Reshaping a nanobody against a Crp/Fnr family regulator

The binder covers a surface made of short strands, neighbouring loops and the end of a helix, with a histidine and a phenylalanine at its centre. This surface belongs to a Crp/Fnr family transcriptional regulator from Clostridium perfringens, and the binder is a nanobody. Every structure and outcome here is computed, with no affinity measurement behind it.

Target sequence, possibly a single domain: MKELYNLKQVLSHLEIYPNDKFERVNDEDFIIFRGHFGEIMYKIKGSKFARQLPYFNYTQDLFTKCE

Starting nanobody: QVQLQESGGGLVQAGGSLRLSCAASGNVSSIDATGWYRQAPGKERELVASIDTDGDTYYADSVKGRFTISRDNAKNTVYLQMNSLKPEDTAVYYCAAAVWKYLRSPGRVILKKIYWGQGTQVTVSS

Structure prediction before any mutation:
């Protein structure tokens, strides 16, 4: 099984490895990543259309790191 | 080190189009990504679109399908083509350039600096 990250752990990881991406558990098309200017974004896998992540809505979610 | 000059703003009717330009000068080879932010009166500055040196692009959902970011490397210029403009697109648009610091291990980078342009006004009337 892949390691599970909560949102705080995702944000901490992306501060060091800003090119890594994370999938939402049970919604593998939902991708969190760090944008070009350091903002935390989300998108649908394969899309170039992204939004800033509204942190409050995802504080109880779990994620796995994309390989 | 890097200077950014926006142009192409102005007044346009709803449904119209504008093309913004952001010309970079100085140490342009250091730029890892360029993008556009906008700020409407009383609102926070928000990302509109961005493009990196690999050509990967991201867009705010609010401009999905209407705006296109592109780059002309020969002119060191990034463009924002804005179509189907709406009154809510009214804002000052700022060009921004990101410079990364690359660490020894592959895939490890940190944001070193962001350079900003002076802004260009876009006004969309009904």
């Amino acid at each position: 099984m892949k390691e599970l990250y909560n949102l705080k752990q995702v944000l901490s990881h992306l501060e060091i490895y800003p090119n890594d991406k994370f999938e939402r558990v049970n919604d593998e098309d939902f991708i969190i990543f760090r944008g070009h200017f350091g903002e935390i974004m989300y998108k649908i896998k394969g899309s170039k259309f992204a939004r800033q992540l509204p942190y409050f809505n995802y504080t109880q979610d779990l994620f796995t790191k994309c390989e | 080190q890097v200077q950014l000059q926006e142009s192409g703003g102005g007044l346009v009717q709803a449904g119209g189009s504008l093309r913004l330009s952001c010309a970079a000068s100085g140490n342009v080879s250091s730029i890892d990504a360029t993008g556009w932010y906008r700020q409407a009166p009383g609102k926070e500055r928000e990302l509109v679109a961005s493009i990196d040196t690999d050509g990967d692009t991201y867009y705010a959902d609010s401009v999905k399908g209407r705006f296109t970011i592109s780059r002309d490397n020969a002119k060191n210029t990034v463009y924002l083509q804005m179509n189907s403009l709406k009154p809510e697109d009214t804002a000052v648009y700022y060009c921004a350039a990101a410079v990364w610091k690359y660490l020894r291990s592959p895939g490890r980078v940190i944001l070193k600096k962001i350079y900003w342009g002076q802004g260009t006004q876009v006004t969309v009337s009904s």

Numbering is sequential along each chain, not by an antibody scheme. The nanobody's three binding loops (CDR1 to CDR3) and its framework surround target His36 and Phe37. CDR2 also meets the target's Lys48 to Ala50, and CDR3 reaches its Ile16 to Pro18. All substitutions are in the nanobody.

Round 1. Ser50→Gln in CDR2 comes with Lys112→Ala in CDR3. Ser50 hydrogen-bonds to target His36 and rests against it and Phe37, while Lys112 has no lasting contact. According to the prediction, the pair makes the binder far worse at holding the target. No reliable pose emerges. Glutamine may be too long for this central spot, though its effect is not isolated.

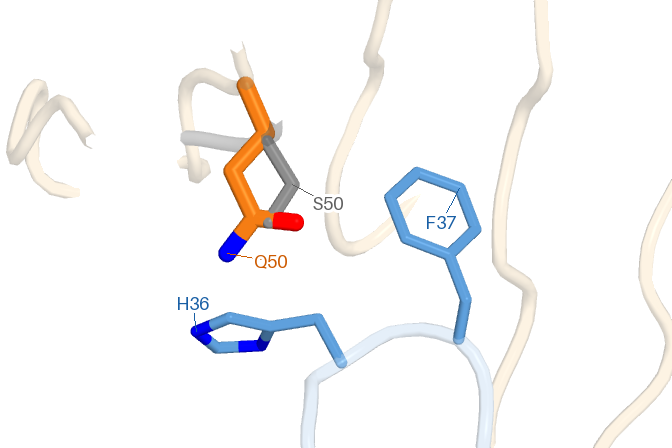
Ser50→Gln beside target His36 and Phe37, with the old side chain gray, the new one orange and target residues blue. Throughout, dashed lines are the polar contacts of just the one model drawn; the text follows the consensus of the predictions, so the two can differ.

Round 2. Ser50→Asp is joined by Tyr59→Val in CDR2 and Leu111→His in CDR3. Tyr59 lies against target Phe49 and forms backbone hydrogen bonds with Lys48 and Ala50; Leu111 grazes target His36 and Phe37. The set seems to hurt predicted binding, and the placement becomes uncertain. Burying a charge at position 50 or losing the ring at 59 could each be costly.

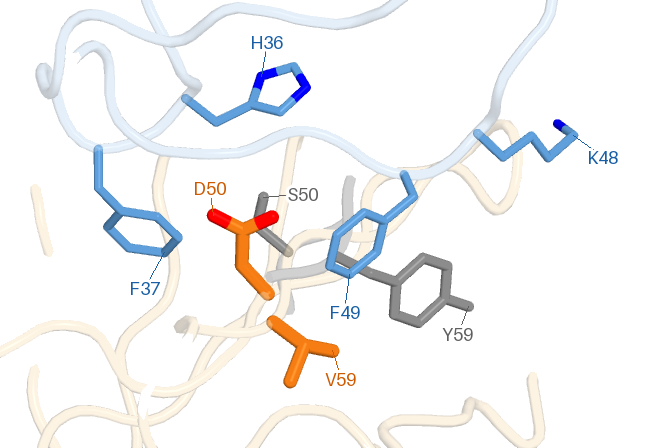
Tyr59→Val and Ser50→Asp with target His36, Phe37, Lys48 and Phe49.

Round 3. Tyr59→Ile changes the partner of target Phe49, alongside Ala97→Glu and Ile110→Val in CDR3, where the old residues only brush target Phe37 and Glu15, respectively. My guess from the modelling is that these weaken binding. The pose is unresolved. Isoleucine may not replace a flat ring, or glutamate may fit poorly near the nonpolar Phe37.

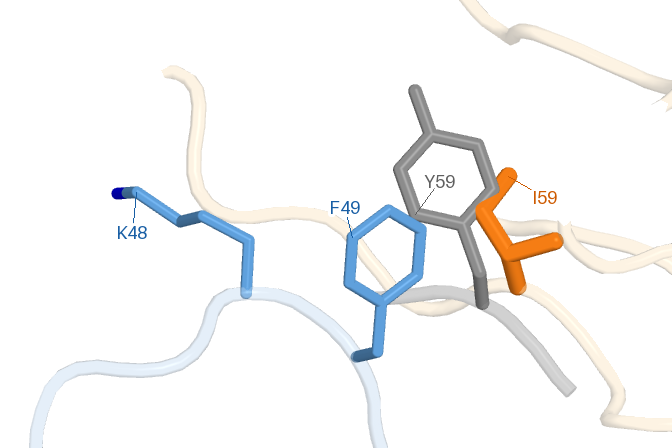
Tyr59→Ile next to target Lys48 and Phe49.

Round 4. Ala33→His in CDR1 accompanies Ser50→Thr and Asp52→Glu in CDR2. All the old residues touch target His36, and Ser50 and Asp52 hydrogen-bond to it. When these are introduced into the best design so far, predicted binding declines sharply. No dependable complex results. Every side chain grows, so crowding around the histidine is a reasonable inference.

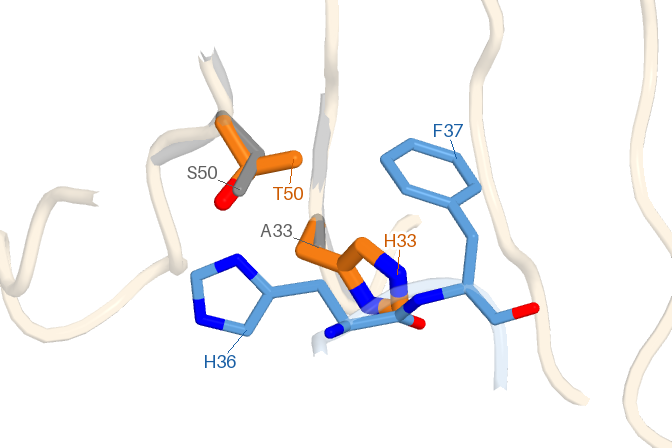
Ser50→Thr and Ala33→His near target His36 and Phe37, with the designs superimposed.

Round 5. Gly55→Asp and Tyr58→Trp alter CDR2, and Arg108→Pro alters CDR3. Gly55 has no regular partner, Tyr58 leans on target Phe33 and His36, and Arg108 on target Ile16 and Tyr17. The modelled interface is plausibly less stable afterwards, with no trustworthy pose. Tryptophan may be too broad, while losing glycine or adding proline restricts how a loop can bend.

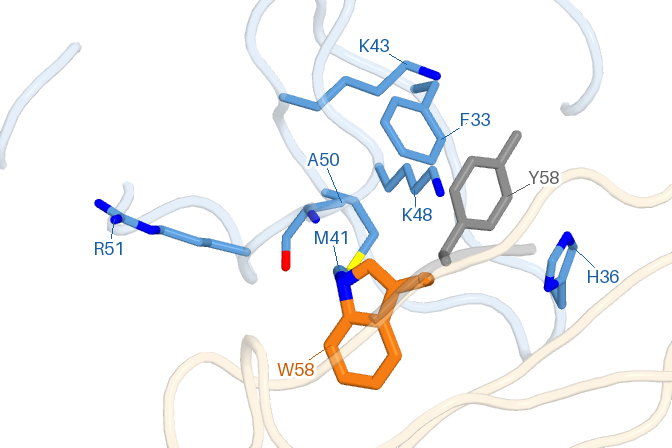
Tyr58→Trp among target Phe33, His36, Met41, Lys43, Lys48, Ala50 and Arg51.

Round 6. Gly107→Phe and Ile114→Pro both fall in CDR3. Gly107 skims target Tyr17 and Pro18, and Ile114 sits against target Phe37. The prediction leaves the binder about as good at holding the target. Phe107 only grazes target Ile16 and Tyr17, and Pro114 still meets Phe37. Binder Leu111 settles onto Phe37 while Arg108 leaves Tyr17, so gain and loss may cancel.

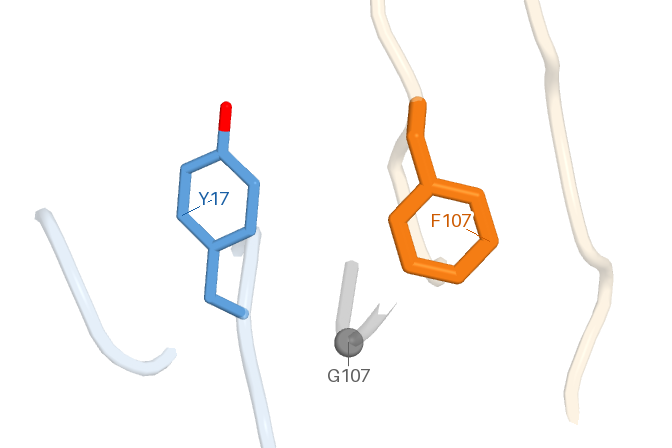
Gly107→Phe near target Tyr17, with the designs superimposed.

Round 7. Ala33→Arg replaces a methyl group touching target His36, and Gly55→Asp changes a glycine outside the contact area. The pair seems to hurt predicted binding badly, leaving the binder without a settled position. Arginine, like histidine earlier, may overfill position 33, although Asp55 has also appeared in a setback before.

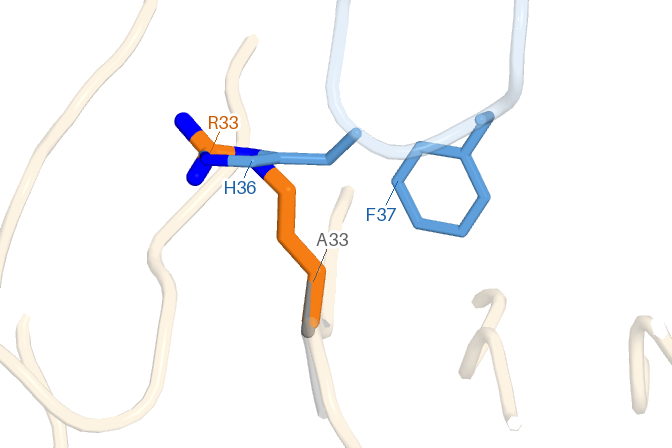
Ala33→Arg beside target His36 and Phe37, with the designs superimposed.

Round 8. Gly35→Asn in CDR1 is paired with Asp52→Glu. Binder Gly35 lies just within reach of target Phe37, and Asp52 hydrogen-bonds to target His36. Going by the computation, my guess is that binding weakens greatly. No clear pose is found. Asparagine may take space the phenyl ring needs, and glutamate may carry its charge past the histidine.

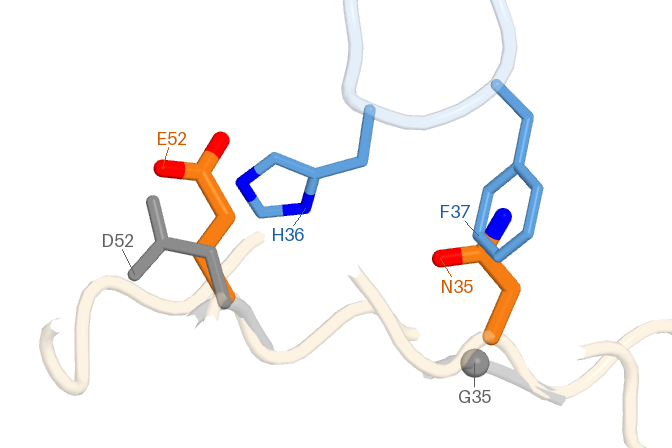
Asp52→Glu and Gly35→Asn with target His36 and Phe37, the designs superimposed.

Round 9. Gly35→Tyr comes with Asp56→Asn in CDR2; the old residues lightly touch target Phe37 and His36, respectively. With these in the best design so far, computed binding declines steeply, and the complex is poorly defined. Both replacements of binder Gly35 fit the idea that its lack of a side chain leaves room for Phe37, though neither is tested alone.

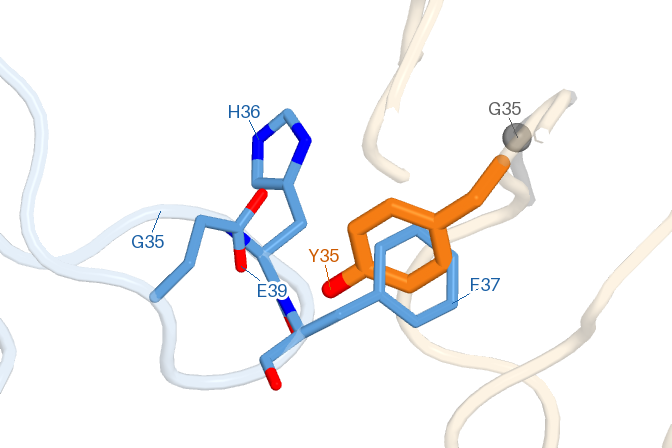
Gly35→Tyr in the binder near target Gly35, His36, Phe37 and Glu39, with the designs superimposed.

Round 10. Tyr58→His is combined with Ala98→Val and Gly107→Leu in CDR3. Tyr58 contacts target Phe33 and His36, Ala98 contacts target Phe37, and Gly107 is peripheral. The predicted interface is plausibly about as stable as before. His58 keeps the old contacts, adds target Gly35, Met41 and Ala50, and hydrogen-bonds to His36. Val98 stays on Phe37, and Leu107 remains marginal. Binder Trp100 trades target His36 for Arg34, Tyr59 loses its bond to target Lys48, and Arg108 leaves target Tyr17, which may offset the gains.

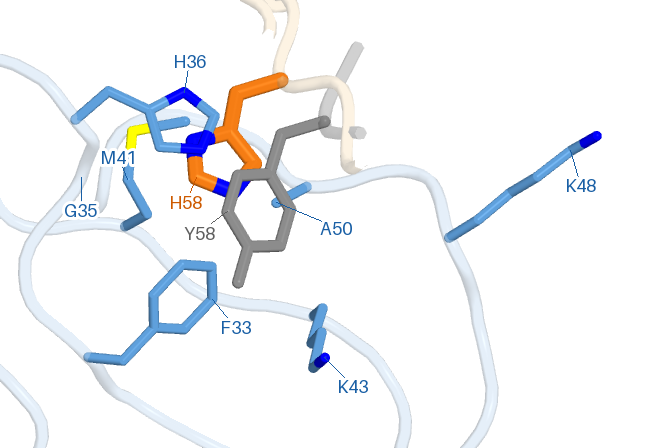
Tyr58→His among target Phe33, Gly35, His36, Met41, Lys43, Lys48 and Ala50.

Round 11. Ser50→Arg and Arg108→Pro replace the serine against target His36 and Phe37 and the arginine against target Ile16 and Tyr17. According to the prediction, the binder holds the target far less well. No convincing pose remains. A long, charged side chain probably fits badly in the serine's place, and proline may add to the damage.

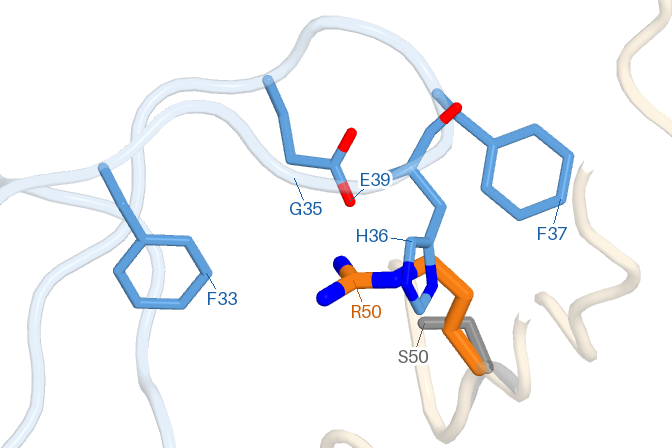
Ser50→Arg with target Phe33, Gly35, His36, Phe37 and Glu39, the designs superimposed.

Round 12. Tyr58→Ile comes with Trp100→Tyr and Lys101→Arg in CDR3. Tyr58 rests on target Phe33 and His36, Trp100 on His36, and Lys101 makes no sustained contact. The set seems to help predicted binding, and all three substitutions are carried forward. Ile58 keeps the tyrosine's partners and adds target Gly35, Tyr100 hydrogen-bonds to the His36 backbone, and Arg101 stays free. Binder Tyr37 now reaches target Glu39, Leu111 meets target Phe37, and Asp61 bonds backbone to backbone with target Ala50, though Asp52 loses its hydrogen bond to His36. Smaller side chains at 58 and 100 may let the surfaces sit closer, but the credit cannot be divided.

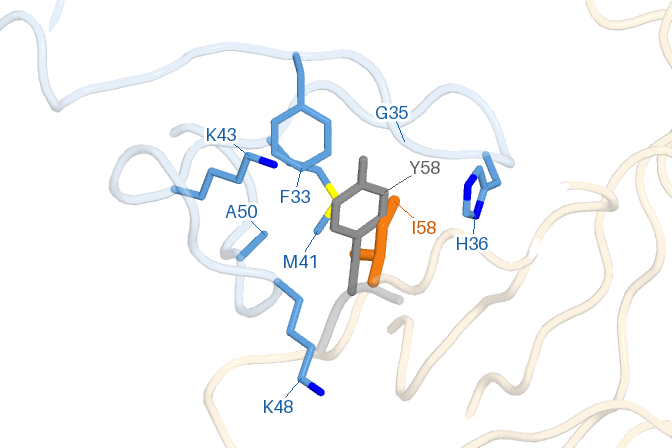
Tyr58→Ile among target Phe33, Gly35, His36, Met41, Lys43, Lys48 and Ala50.

Round 13. Ile51→Phe and Thr53→Asn alter CDR2 in this updated design. Ile51 has only glancing contact with target His36, and Thr53 has no steady partner. My guess from the models is that the pair strengthens binding, and both are kept. Neither new residue gains a contact, but binder Asp56 now hydrogen-bonds to His36, with both backbone and side-chain bonding. The benefit may be indirect, through a reshaped loop.

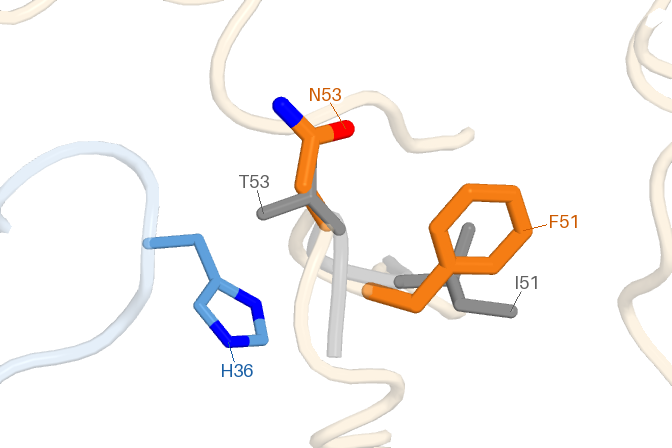
Ile51→Phe and Thr53→Asn near target His36.

Round 14. Asp32→Ser changes a CDR1 residue with no lasting contact, while Ser50→Gln revisits the serine hydrogen-bonded to target His36. When they enter the best design so far, predicted binding declines. Gln50 still touches target His36 and Phe37, but bonds to the histidine's backbone instead. Binder Asp56 gains packing against His36, and Ser32 stays free. The serine's original bond may be the more useful one.

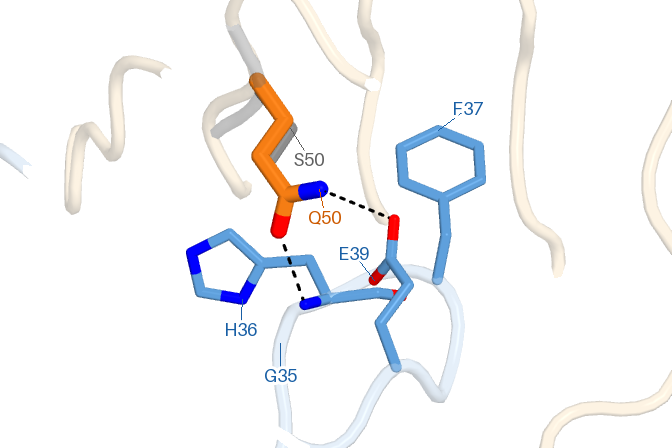
Ser50→Gln with target Gly35, His36, Phe37 and Glu39.

Round 15. Asp56→Asn, Tyr59→Gly and the CDR3 substitution Ala96→Pro affect, respectively, hydrogen bonding to target His36, the attachment to target Lys48 through Ala50, and packing against target Phe37. The modelled interface is plausibly much less stable, and the pose cannot be trusted. Asparagine removes a charge, glycine removes a ring and loosens the backbone, and proline can distort a strand; any could be responsible.

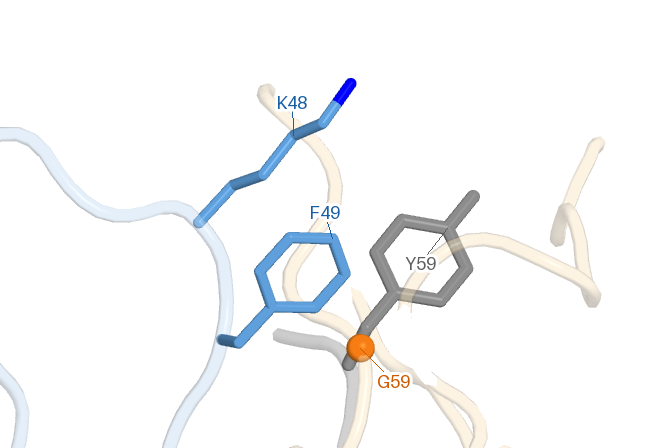
Tyr59→Gly next to target Lys48 and Phe49.

Round 16. Thr34→Arg in CDR1 joins Leu103→Ile and Lys112→Ala in CDR3. Only Thr34 reaches the target, brushing Phe37. According to the prediction, the binder is no better or worse at holding the target, and the set is not kept. The new residues are equally uninvolved, and binder Arg108 slips off target Tyr17 at little apparent cost. Tolerance of Ala112 here points toward Gln50 as the trouble in round 1.

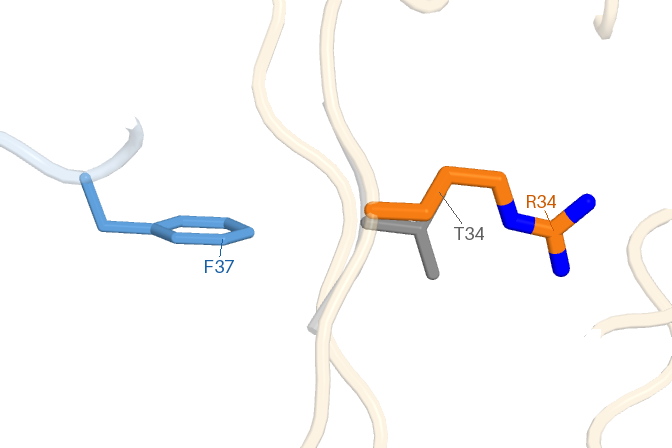
Thr34→Arg near target Phe37.

Round 17. Ser50→Gln, at the serine against target His36 and Phe37, is paired with Ile110→Val, at a position now without steady contact. The pair seems to hurt predicted binding. Gln50 touches target Gly35, His36 and Phe37 and hydrogen-bonds to Glu39 and the His36 backbone, while Val110 stays free. Extra contacts do not ensure a gain: Gln50 fares worse with three different companions, suggesting that serine fits better.

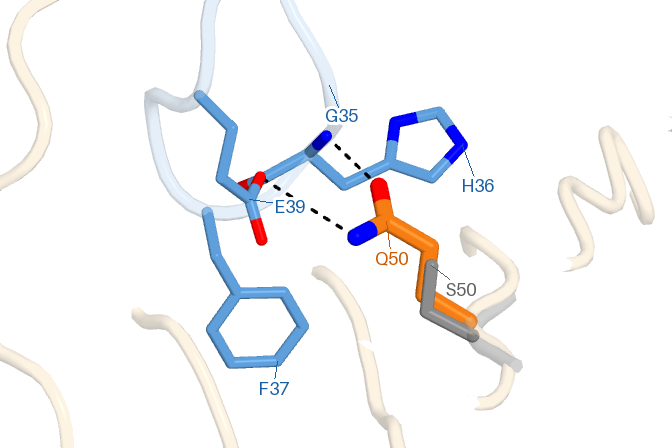
Ser50→Gln beside target Gly35, His36, Phe37 and Glu39.

The best design overall comes from round 13 and carries Ile51→Phe, Thr53→Asn, Tyr58→Ile, Trp100→Tyr and Lys101→Arg. It is predicted to bind far better than the start, with moderate confidence in the modelled interface.

Final nanobody: QVQLQESGGGLVQAGGSLRLSCAASGNVSSIDATGWYRQAPGKERELVASFDNDGDTIYADSVKGRFTISRDNAKNTVYLQMNSLKPEDTAVYYCAAAVYRYLRSPGRVILKKIYWGQGTQVTVSS

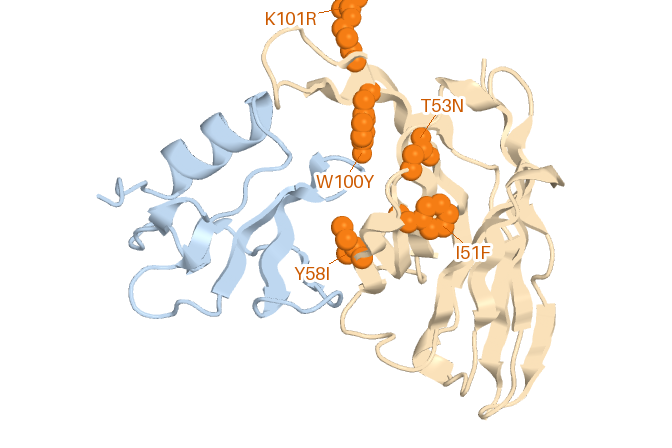
The whole final complex, with the target pale blue, the binder pale orange and the side chains that differ from the start as orange spheres.

The predictions favor a close polar fit around target His36: binder Ser50 and Asp56 hydrogen-bond to it, Tyr100 bonds to its backbone, and Ala33, Asp52 and the compact, nonpolar Ile58 pack alongside. For target Phe37 they favor room at binder Gly35 and a mostly nonpolar lining of Tyr37, Ala96, Ala98, Leu111 and Ile114. They also favor keeping binder Tyr59, whose ring meets target Phe49 while its backbone pairs with Lys48 and Ala50. The edge near target Tyr17 appears more forgiving.

Since substitutions always come in groups, the cautions are inferences. The predictions favor avoiding larger or charged side chains at binder positions 33, 35 and 50, a longer acid at 52, loss of the ring at 59, and proline at 108.